# Mutating an antibody Fv against the MPN domain of TcpA

The target is the MPN domain of the NAD(+) hydrolase TcpA from a Theionarchaea archaeon.

Target sequence: VSISYLALEQIFNDTIGAGEIKVAGLLVGHPVNGGVHIARTIPTSRGTVTYVRISAEEISRAVEELNPGEKIVGWYHSRPGQGVFFSQDDIETHEKCLDFNPYFQALVIDPHQAKYGTPMADCVRFYTVR

Starting Fv: VH: QVQLQESGPGLVKPSETLSLTCTVSGFSISDFWWHWVRQAPGKGLEWLGVIAPGGATLYNTPFTSRLTISVDTSKNQFSLKLSSVTAADTAVYYCARKYDDLFDHWGQGTLVTVSS VL: EIVLTQSPDFQSVTPKEKVTITCRASQSISSALHWYQQKPDQSPKLLIKHASTLQSGIPSRFSGSGSGTDFTLTINSLEAEDAATYYCQQYYSLPLTFGQGTKLEIK

The two are predicted to dock like this:
């Protein structure tokens, strides 16, 4: 998996701007040899301090926004102050997405891991398929 | 009107730490992504790293062990520290803002010479 | 890391001629490439964004083209003020990288 500077900037900005509220969005890109390149995002949802999901309507609207050659290659969501882990609900949701798109990526971000001098890699985690 | 200005010592001894500050006017430093880029005399541009709103950093691979980028929001400044310098670190150092995929504002650059 | 290789490294050119500078990426970067101009003792100046879009305020004699691995900056009628070093820069993936530069001089 590779991620563009733009996509990384969009994810951090979306999640930091939401403060303590969980947010989610879609990862847009294309398959590459041996993986996926994430080129940009489509922010979709704001939830509550404990909950966020992406609806089928939001996915359908995002598909209409794609430029030629773009695909939805995954999703992201934030866990402010909770660390970067995948809940059982996250795993179940992601496994359903893999049935339709085996390249589908899941990313979790905790923007509260960002402190002065914190590497960005410590703030995000990709779910690896088993 | 946005302006970026680098400041710091122009001469640093080998093995010491190079320290520069970029003072930002016209925008709140908390709202944007701030970069350092350098250019050795007669050479091309080299991206060093970035600090995001909230303080997360990303450094170019050769600099991960020596580079620290930090922010002082009360002074609207961000800083670069590069430890254990050698003559190879002699360069003009630029601070820059990246917005809408573009480096749209640059400082004027400051030459730092590493010499005994 | 994505390496950008520019060609030529140096070119001496007569005013009014067409100049072509190329940038080749070590892997496909779609259209995620910018072109900068840098004059002596100045900071870089953006010319072309997203491979082909002319930045506001830049003369129309500058144009950019390409996608994938091969990109071109063209100056259709060189003027004396165009003597500078030109850099491509990719933003497809991290780390951000620049080409090594192409220096244009006026004969």
């Amino acid at each position: 998996v590779s991620i563009s500077y733009l996509a990384l900037e969009q994810i951090f900005n979306d999640t930091i701007g939401a403060g303590e509220i969980k947010v989610a969005g879609l990862l847009v890109g294309h398959p590459v040899n041996g993986g996926v390149h994430i080129a940009r995002t489509i922010p979709t949802s704001r939830g509550t301090v404990t909950y966020v999901r992406i609806s089928a309507e939001e996915i359908s609207r995002a598909v209409e926004e794609l430029n030629p050659g773009e695909k939805i290659v995954g999703w992201y969501h934030s866990r402010p102050g909770q660390g970067v882990f995948f809940s059982q609900d996250d795993i179940e949701t992601h496994e359903k997405c893999l049935d339709f798109n085996p390249y589908f990526q899941a990313l979790v971000i905790d923007p509260h891991q960002a402190k002065y001098g914190t590497p960005m890699a410590d703030c995000v985690r990709f779910y690896t398929v088993r | 009107q946005v302006q970026l200005q680098e400041s710091g010592p122009g001469l640093v001894k080998p093995s010491e730490t190079l320290s520069l500050t970029c003072t930002v006017s016209g925008f709140s430093i908390s709202d944007f992504w701030w970069h350092w880029v350098r250019q050795a005399p007669g050479k091309g541009l080299e991206w060093l790293g970035v600090i995001a709103p909230g303080g997360a950093t990303l450094y170019n691979t050769p600099f991960t062990s020596r580079l620290t980028i930090s922010v002082d929001t009360s002074k609207n400044q961000f800083s670069l520290k590069l430890s254990s310098v050698t003559a190879a670190d002699t360069a003009v150092y630029y601070c820059a803002r990246k917005y809408d995929d573009l480096f749209d504002h640059w400082g004027q650059g400051t030459l730092v010479t590493v010499s005994s | 890391e994505i390496v950008l290789t520019q060609s030529p490294d140096f070119q001496s050119v007569t005013p009014k001629e067409k100049v072509t500078i190329t940038c080749r990426a070590s892997q496909s970067i779609s259209s995620a490439l910018h072109w900068y101009q840098q004059k002596p003792d100045q900071s870089p100046k953006l010319l072309i964004k997203h491979a082909s879009t002319l930045q506001s305020g830049i003369p129309s004699r500058f144009s950019g083209s390409g996608s994938g691995t091969d990109f071109t900056l063209t100056i259709n009628s060189l003027e004396a003020e165009d003597a500078a070093t030109y850099y491509c820069q990719q933003y497809y993936s991290l780390p951000l990288t620049f080409g090594q530069g192409t220096k244009l001089e006026i004969k």

The site is mostly helix and loop. A helix near the target's N terminus presents Tyr5, Leu6, Leu8, Glu9, Phe12 and Asn13, mixing nonpolar surface with an acid and an amide. In the starting model, CDR-H1, CDR-H3 and CDR-L3 gather around this helix. CDR-H2 lies along target Ala114 to Met120, while CDR-L3 also reaches target His30 and His37.

No binding was measured; every structure and effect described here comes from a structure prediction model. Each trial mutates the parent, meaning the best design so far. Binder residues are labelled VH or VL, and numbering runs sequentially along each chain rather than following an antibody scheme.

## Trial 1: VH Ala56 to Ile and VH Phe103 to Ile

Together, these mutations are predicted to destabilize the complex severely. In the parent, VH Ala56 of CDR-H2 rests against target Ala114 and Met120, while VH Phe103 of CDR-H3 has no consistent contact with the target. The variant cannot be placed reliably. Isoleucine might crowd the first position or disturb loop support at the second, but the effects cannot be separated. Neither mutation is kept.

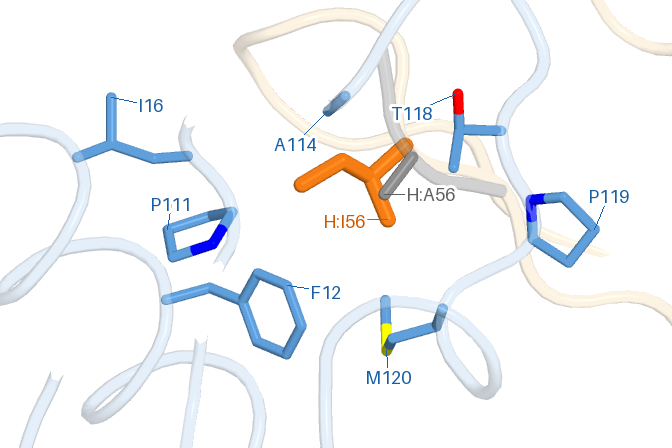
VH Ala56 to Ile, with the old side chain gray, the new one orange, and target residues including Ala114 and Met120 blue. Each close-up shows one of several predicted models, with close polar atoms joined by dashes; a bond that most other predictions lack is treated as absent in the text.

## Trial 2: VL Tyr91 to Ile

With isoleucine at this CDR-L3 position, the Fv is predicted to bind far worse. The parent's tyrosine only grazes target Ser4 and Tyr5, and the variant has no dependable binding geometry to compare. Such light contacts do not explain so large a loss. The parent stands.

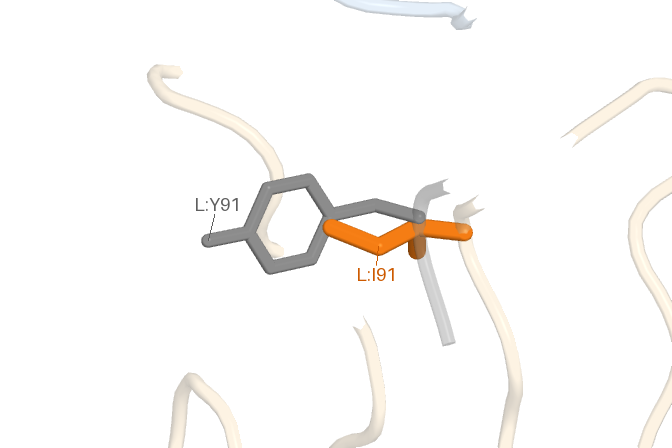
VL Tyr91 to Ile, with no target residue near enough to be drawn.

## Trial 3: VL Leu94 to Arg

Replacing VL Leu94 with arginine is predicted to diminish binding sharply. This CDR-L3 leucine lies against the ring of target Tyr5; with arginine, the model finds no convincing arrangement of the complex. A long, charged side chain probably fits poorly where a compact nonpolar one covers an aromatic ring. Leucine stays.

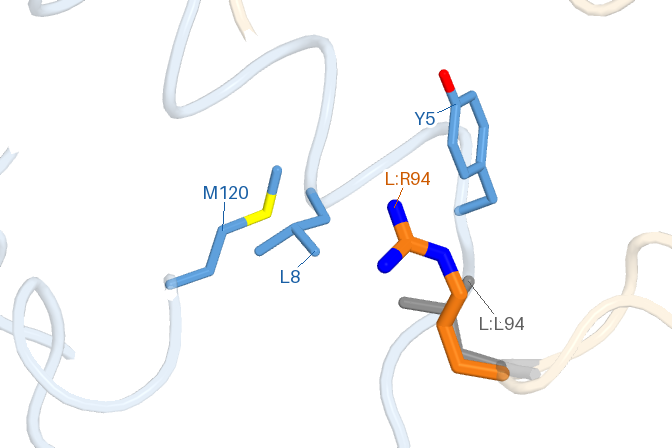
VL Leu94 to Arg, overlaid on the parent's pose beside target Tyr5, Leu8 and Met120.

## Trial 4: VH Trp33 to Phe

The phenylalanine variant is predicted to bind much more weakly. VH Trp33, in CDR-H1, spans target Tyr5, Glu9, Phe12 and Met120 and hydrogen bonds to target Asn13. The variant's placement is too uncertain to read contacts from. Phenylalanine has a smaller ring and no side-chain hydrogen bond donor, so it plausibly gives up both coverage and a polar anchor. The mutation is dropped.

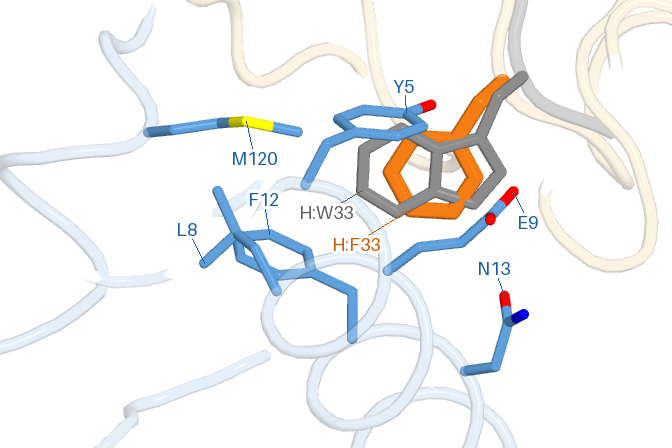
VH Trp33 to Phe among target Tyr5, Leu8, Glu9, Phe12, Asn13 and Met120.

## Trial 5: VH Asp100 to Asn and VL Ala32 to Asp

Together, these mutations are predicted to boost binding. VH Asp100 in CDR-H3 has no lasting target contact, whereas the asparagine brushes target Glu9. Neighboring VH Asp101 also no longer holds its negative charge close to that glutamate. VL position 32, in CDR-L1, makes no consistent contact before or after.

Reduced repulsion between an acidic loop and an acidic target residue is a reasonable interpretation, although neither mutation is tested alone. Both enter the new parent.

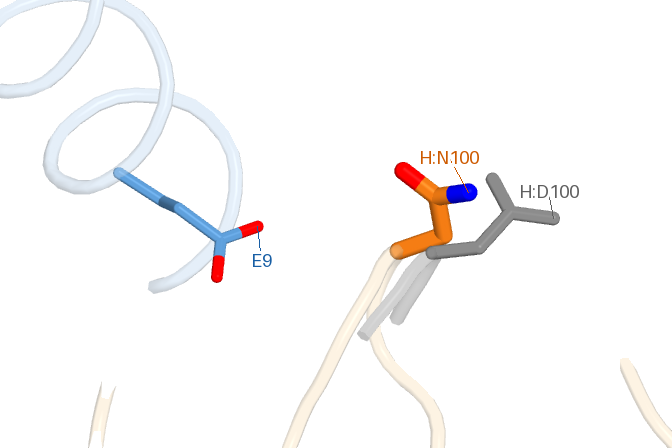
VH Asp100 to Asn beside target Glu9.

## Trial 6: VL Tyr91 to Val

Valine at VL position 91 is predicted to stabilize the complex, and it is carried forward. Like the tyrosine, it only skims target Ser4 and Tyr5, so the contacts offer no explanation. Isoleucine, just one carbon larger, fares very badly in trial 2. A tight space within the Fv could distinguish them, but the two trials also have different parents. Similar side chains deserve separate tests.

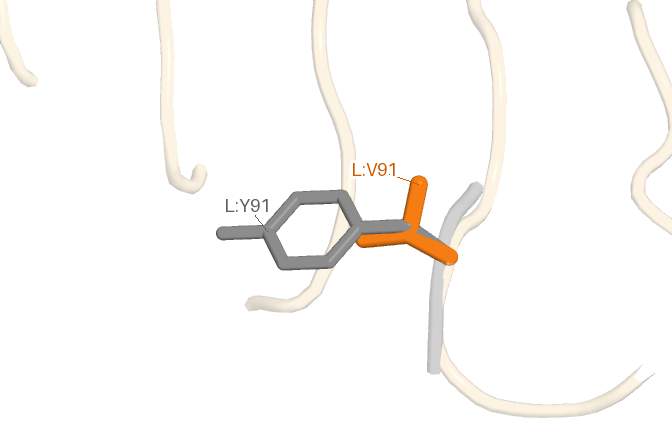
VL Tyr91 to Val, with no target residue within drawing range.

## Trial 7: VH Trp33 to Leu

Leucine here is predicted to destabilize the complex greatly. In the current parent, the tryptophan touches target Leu8 as well as its earlier partners and still hydrogen bonds to target Asn13. No trustworthy pose emerges with leucine. As with phenylalanine, hydrophobicity alone seems unable to replace the broad indole and its NH group. Tryptophan is retained.

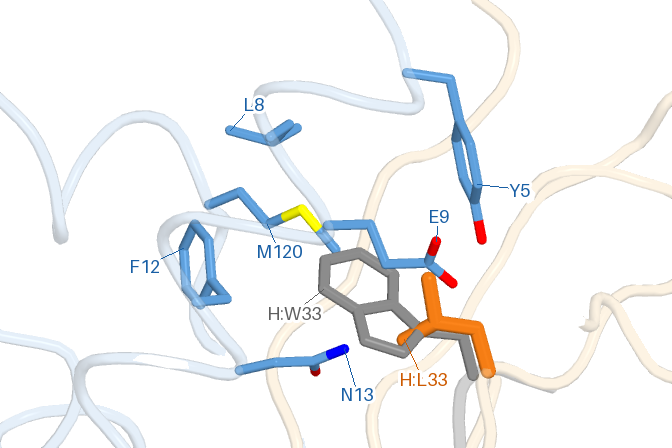
VH Trp33 to Leu, superimposed on the parent's pose with target Tyr5, Leu8, Glu9, Phe12, Asn13 and Met120.

## Trial 8: VH Thr57 to Asn

This CDR-H2 mutation leaves predicted binding about the same. VH Thr57 forms backbone-to-backbone hydrogen bonds with target Thr118 and Met120, and asparagine preserves both. It adds bonds to the backbone of target Gly117 and Thr118, while VH Asn100 loses a backbone bond to target Glu9. The changes may cancel, or the main-chain pairing may matter more than the side chain. The parent keeps threonine.

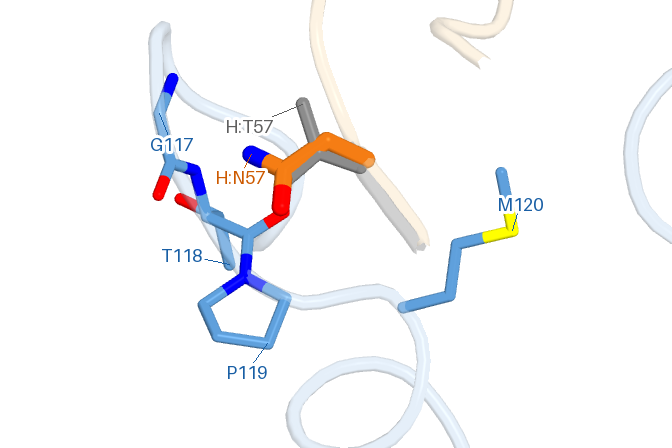
VH Thr57 to Asn alongside target Gly117, Thr118, Pro119 and Met120.

## Trial 9: VH Leu58 to Ser

With serine at the next CDR-H2 position, the Fv is predicted to bind far more weakly. Both residues touch target Met120, but a small polar side chain offers methionine much less nonpolar surface. Elsewhere, VL Tyr92 loses its packing and hydrogen bond with target His30, and VH Asn100 loses its backbone bond to target Glu9. These distant changes suggest that the wider interface shifts. Serine is discarded.

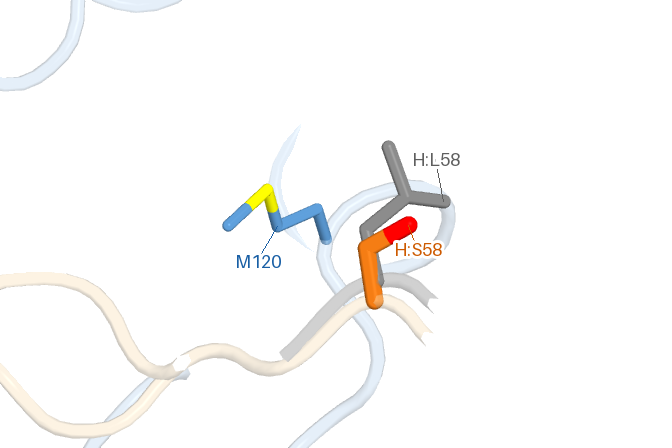
VH Leu58 to Ser next to target Met120.

## Trial 10: VH Lys98 to Arg

Exchanging lysine for arginine in CDR-H3 is predicted to diminish binding greatly. Arginine keeps the lysine's contact with target Tyr5 and adds a salt bridge to target Glu9. However, the VH Asn100 backbone bond to that glutamate disappears, as does VL Tyr92 packing against target His30. The bulky guanidinium group may displace its neighbors, which would show how a new salt bridge can cost more than it returns. The parent is unchanged.

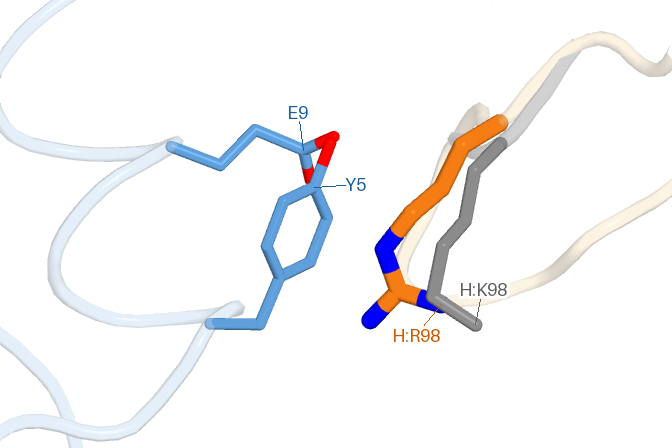
VH Lys98 to Arg with target Tyr5 and Glu9.

## Trial 11: VL Ser93 to Asp

The aspartate variant is predicted to bind much worse. VL Ser93 in CDR-L3 lightly touches target Ile3 and Ser4; aspartate makes similarly faint contact with target Ser2 and Ile3. VH Asn100 again loses its backbone bond to target Glu9, but that also happens without penalty in trial 8. An unpaired charge at the interface edge may be costly, though the contacts leave the cause unclear. Serine remains.

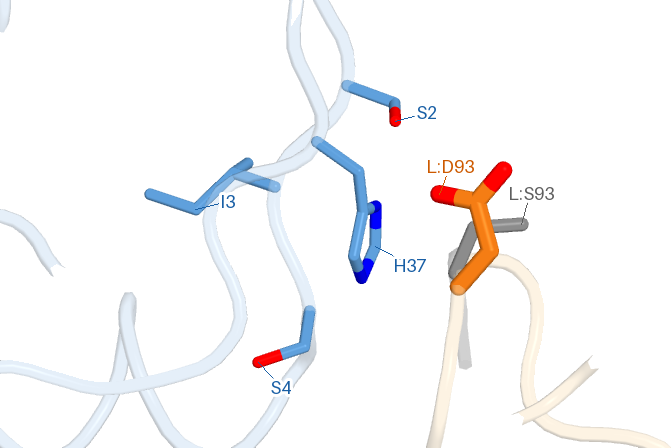
VL Ser93 to Asp near target Ser2, Ile3, Ser4 and His37.

## Trial 12: VH Lys98 to Thr

With threonine in place of VH Lys98, the Fv is predicted to bind more tightly. Where lysine simply rests against target Tyr5, threonine also hydrogen bonds to it and to target Glu9. Target Tyr5 further gains packing from VH Asp101 and a backbone-to-backbone bond with VL Val91.

Taken with the arginine result, this suggests that a short hydroxyl-bearing side chain lets the loops close around the helix better than a long cation does. This variant becomes the parent.

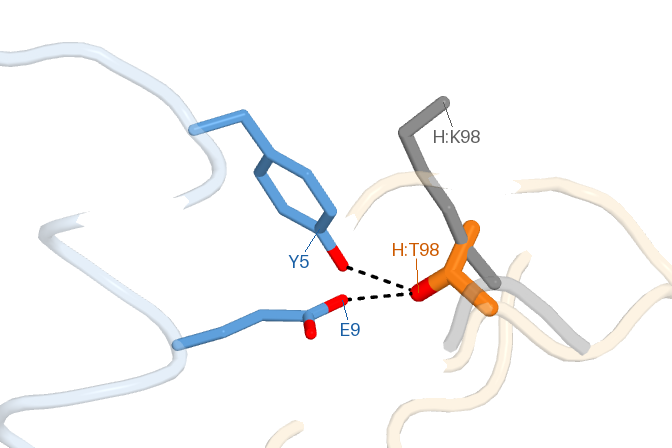
VH Lys98 to Thr with target Tyr5 and Glu9.

## Trial 13: VH Trp33 to Tyr

Tyrosine at VH position 33 is predicted to diminish binding. It retains the hydrogen bond to target Asn13 and lies against that residue and target Glu9, but gives up the tryptophan's packing with target Tyr5, Leu8, Phe12 and Met120. VH Asp101 and VL Leu94 also lose their packing with target Tyr5, and new contacts elsewhere with target Ala114 and Leu6 do not compensate.

The penalty is milder than for phenylalanine or leucine, perhaps because the hydrogen bond survives, although the parents differ. Tryptophan stays.

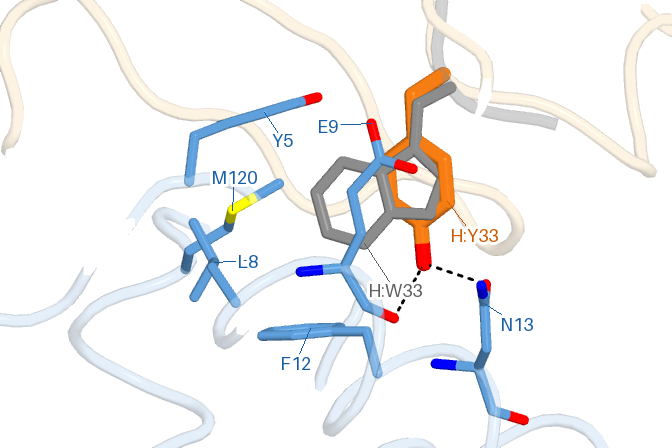
VH Trp33 to Tyr amid target Tyr5, Leu8, Glu9, Phe12, Asn13 and Met120.

## Trial 14: VH Leu58 to Phe

The phenylalanine variant is predicted to bind about as well as its parent. The ring meets target Met120, as leucine does. VH Pro53 gains contact with target Ile16 and VL Leu94 with target Leu8, while VL Tyr92 bonds to target His37 through its side chain instead of its backbone. Set beside the serine result, this suggests that the position needs nonpolar bulk but tolerates different shapes. Leucine is kept.

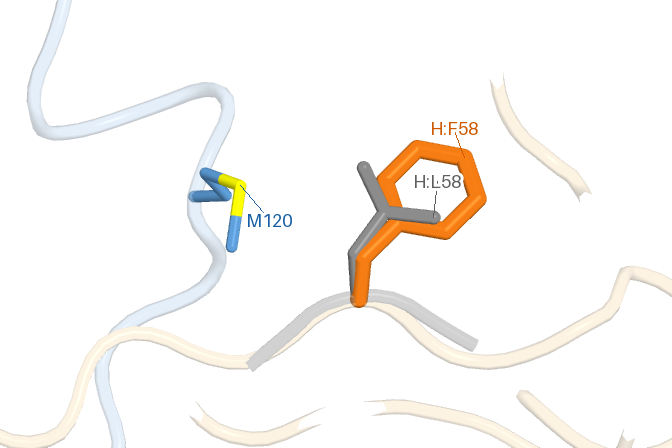
VH Leu58 to Phe next to target Met120.

## The resulting design

The best design is the trial 12 variant, which combines VH Lys98 to Thr, VH Asp100 to Asn, VL Ala32 to Asp and VL Tyr91 to Val. It is predicted to bind far better than the starting Fv, and its interface is modelled with confidence.

Final Fv: VH: QVQLQESGPGLVKPSETLSLTCTVSGFSISDFWWHWVRQAPGKGLEWLGVIAPGGATLYNTPFTSRLTISVDTSKNQFSLKLSSVTAADTAVYYCARTYNDLFDHWGQGTLVTVSS VL: EIVLTQSPDFQSVTPKEKVTITCRASQSISSDLHWYQQKPDQSPKLLIKHASTLQSGIPSRFSGSGSGTDFTLTINSLEAEDAATYYCQQVYSLPLTFGQGTKLEIK

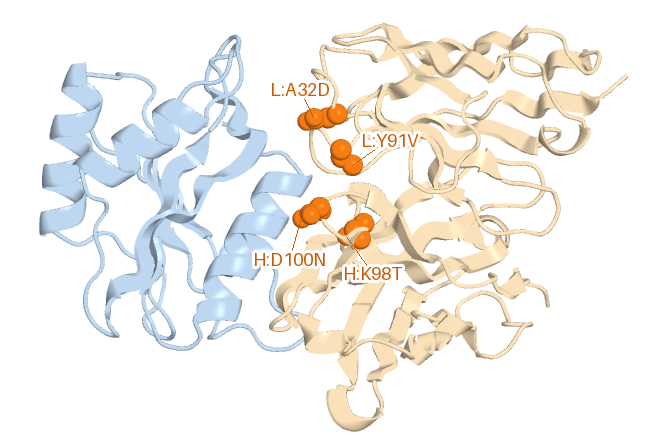
The whole final complex, with the target pale blue, the binder pale orange and side chains that differ from the start as orange spheres.

## What this target wants from a binder

The predictions favor enclosing target Tyr5, here with VH Trp33, His35, Thr98 and Asp101 and with VL Leu94 and Leu96. Tryptophan is preferred at VH 33, apparently because it combines broad packing with a hydrogen bond to target Asn13. Around target Glu9, they favor neutral hydrogen bonding from threonine at VH 98 and from the CDR-H3 backbone. Asparagine at VH 100 fits this picture, but is supported only in combination with aspartate at VL 32.

At target Met120, the models favor a sizeable hydrophobic residue at VH 58, either leucine or phenylalanine, next to backbone pairing at VH 57, where threonine and asparagine both serve. Valine is the best residue tried at VL 91, for reasons the contacts leave open.

The predictions argue against smaller residues at VH 33, serine at VH 58, arginine at VH 98 or VL 94, aspartate at VL 93, isoleucine at VL 91, and the paired isoleucines at VH 56 and 103.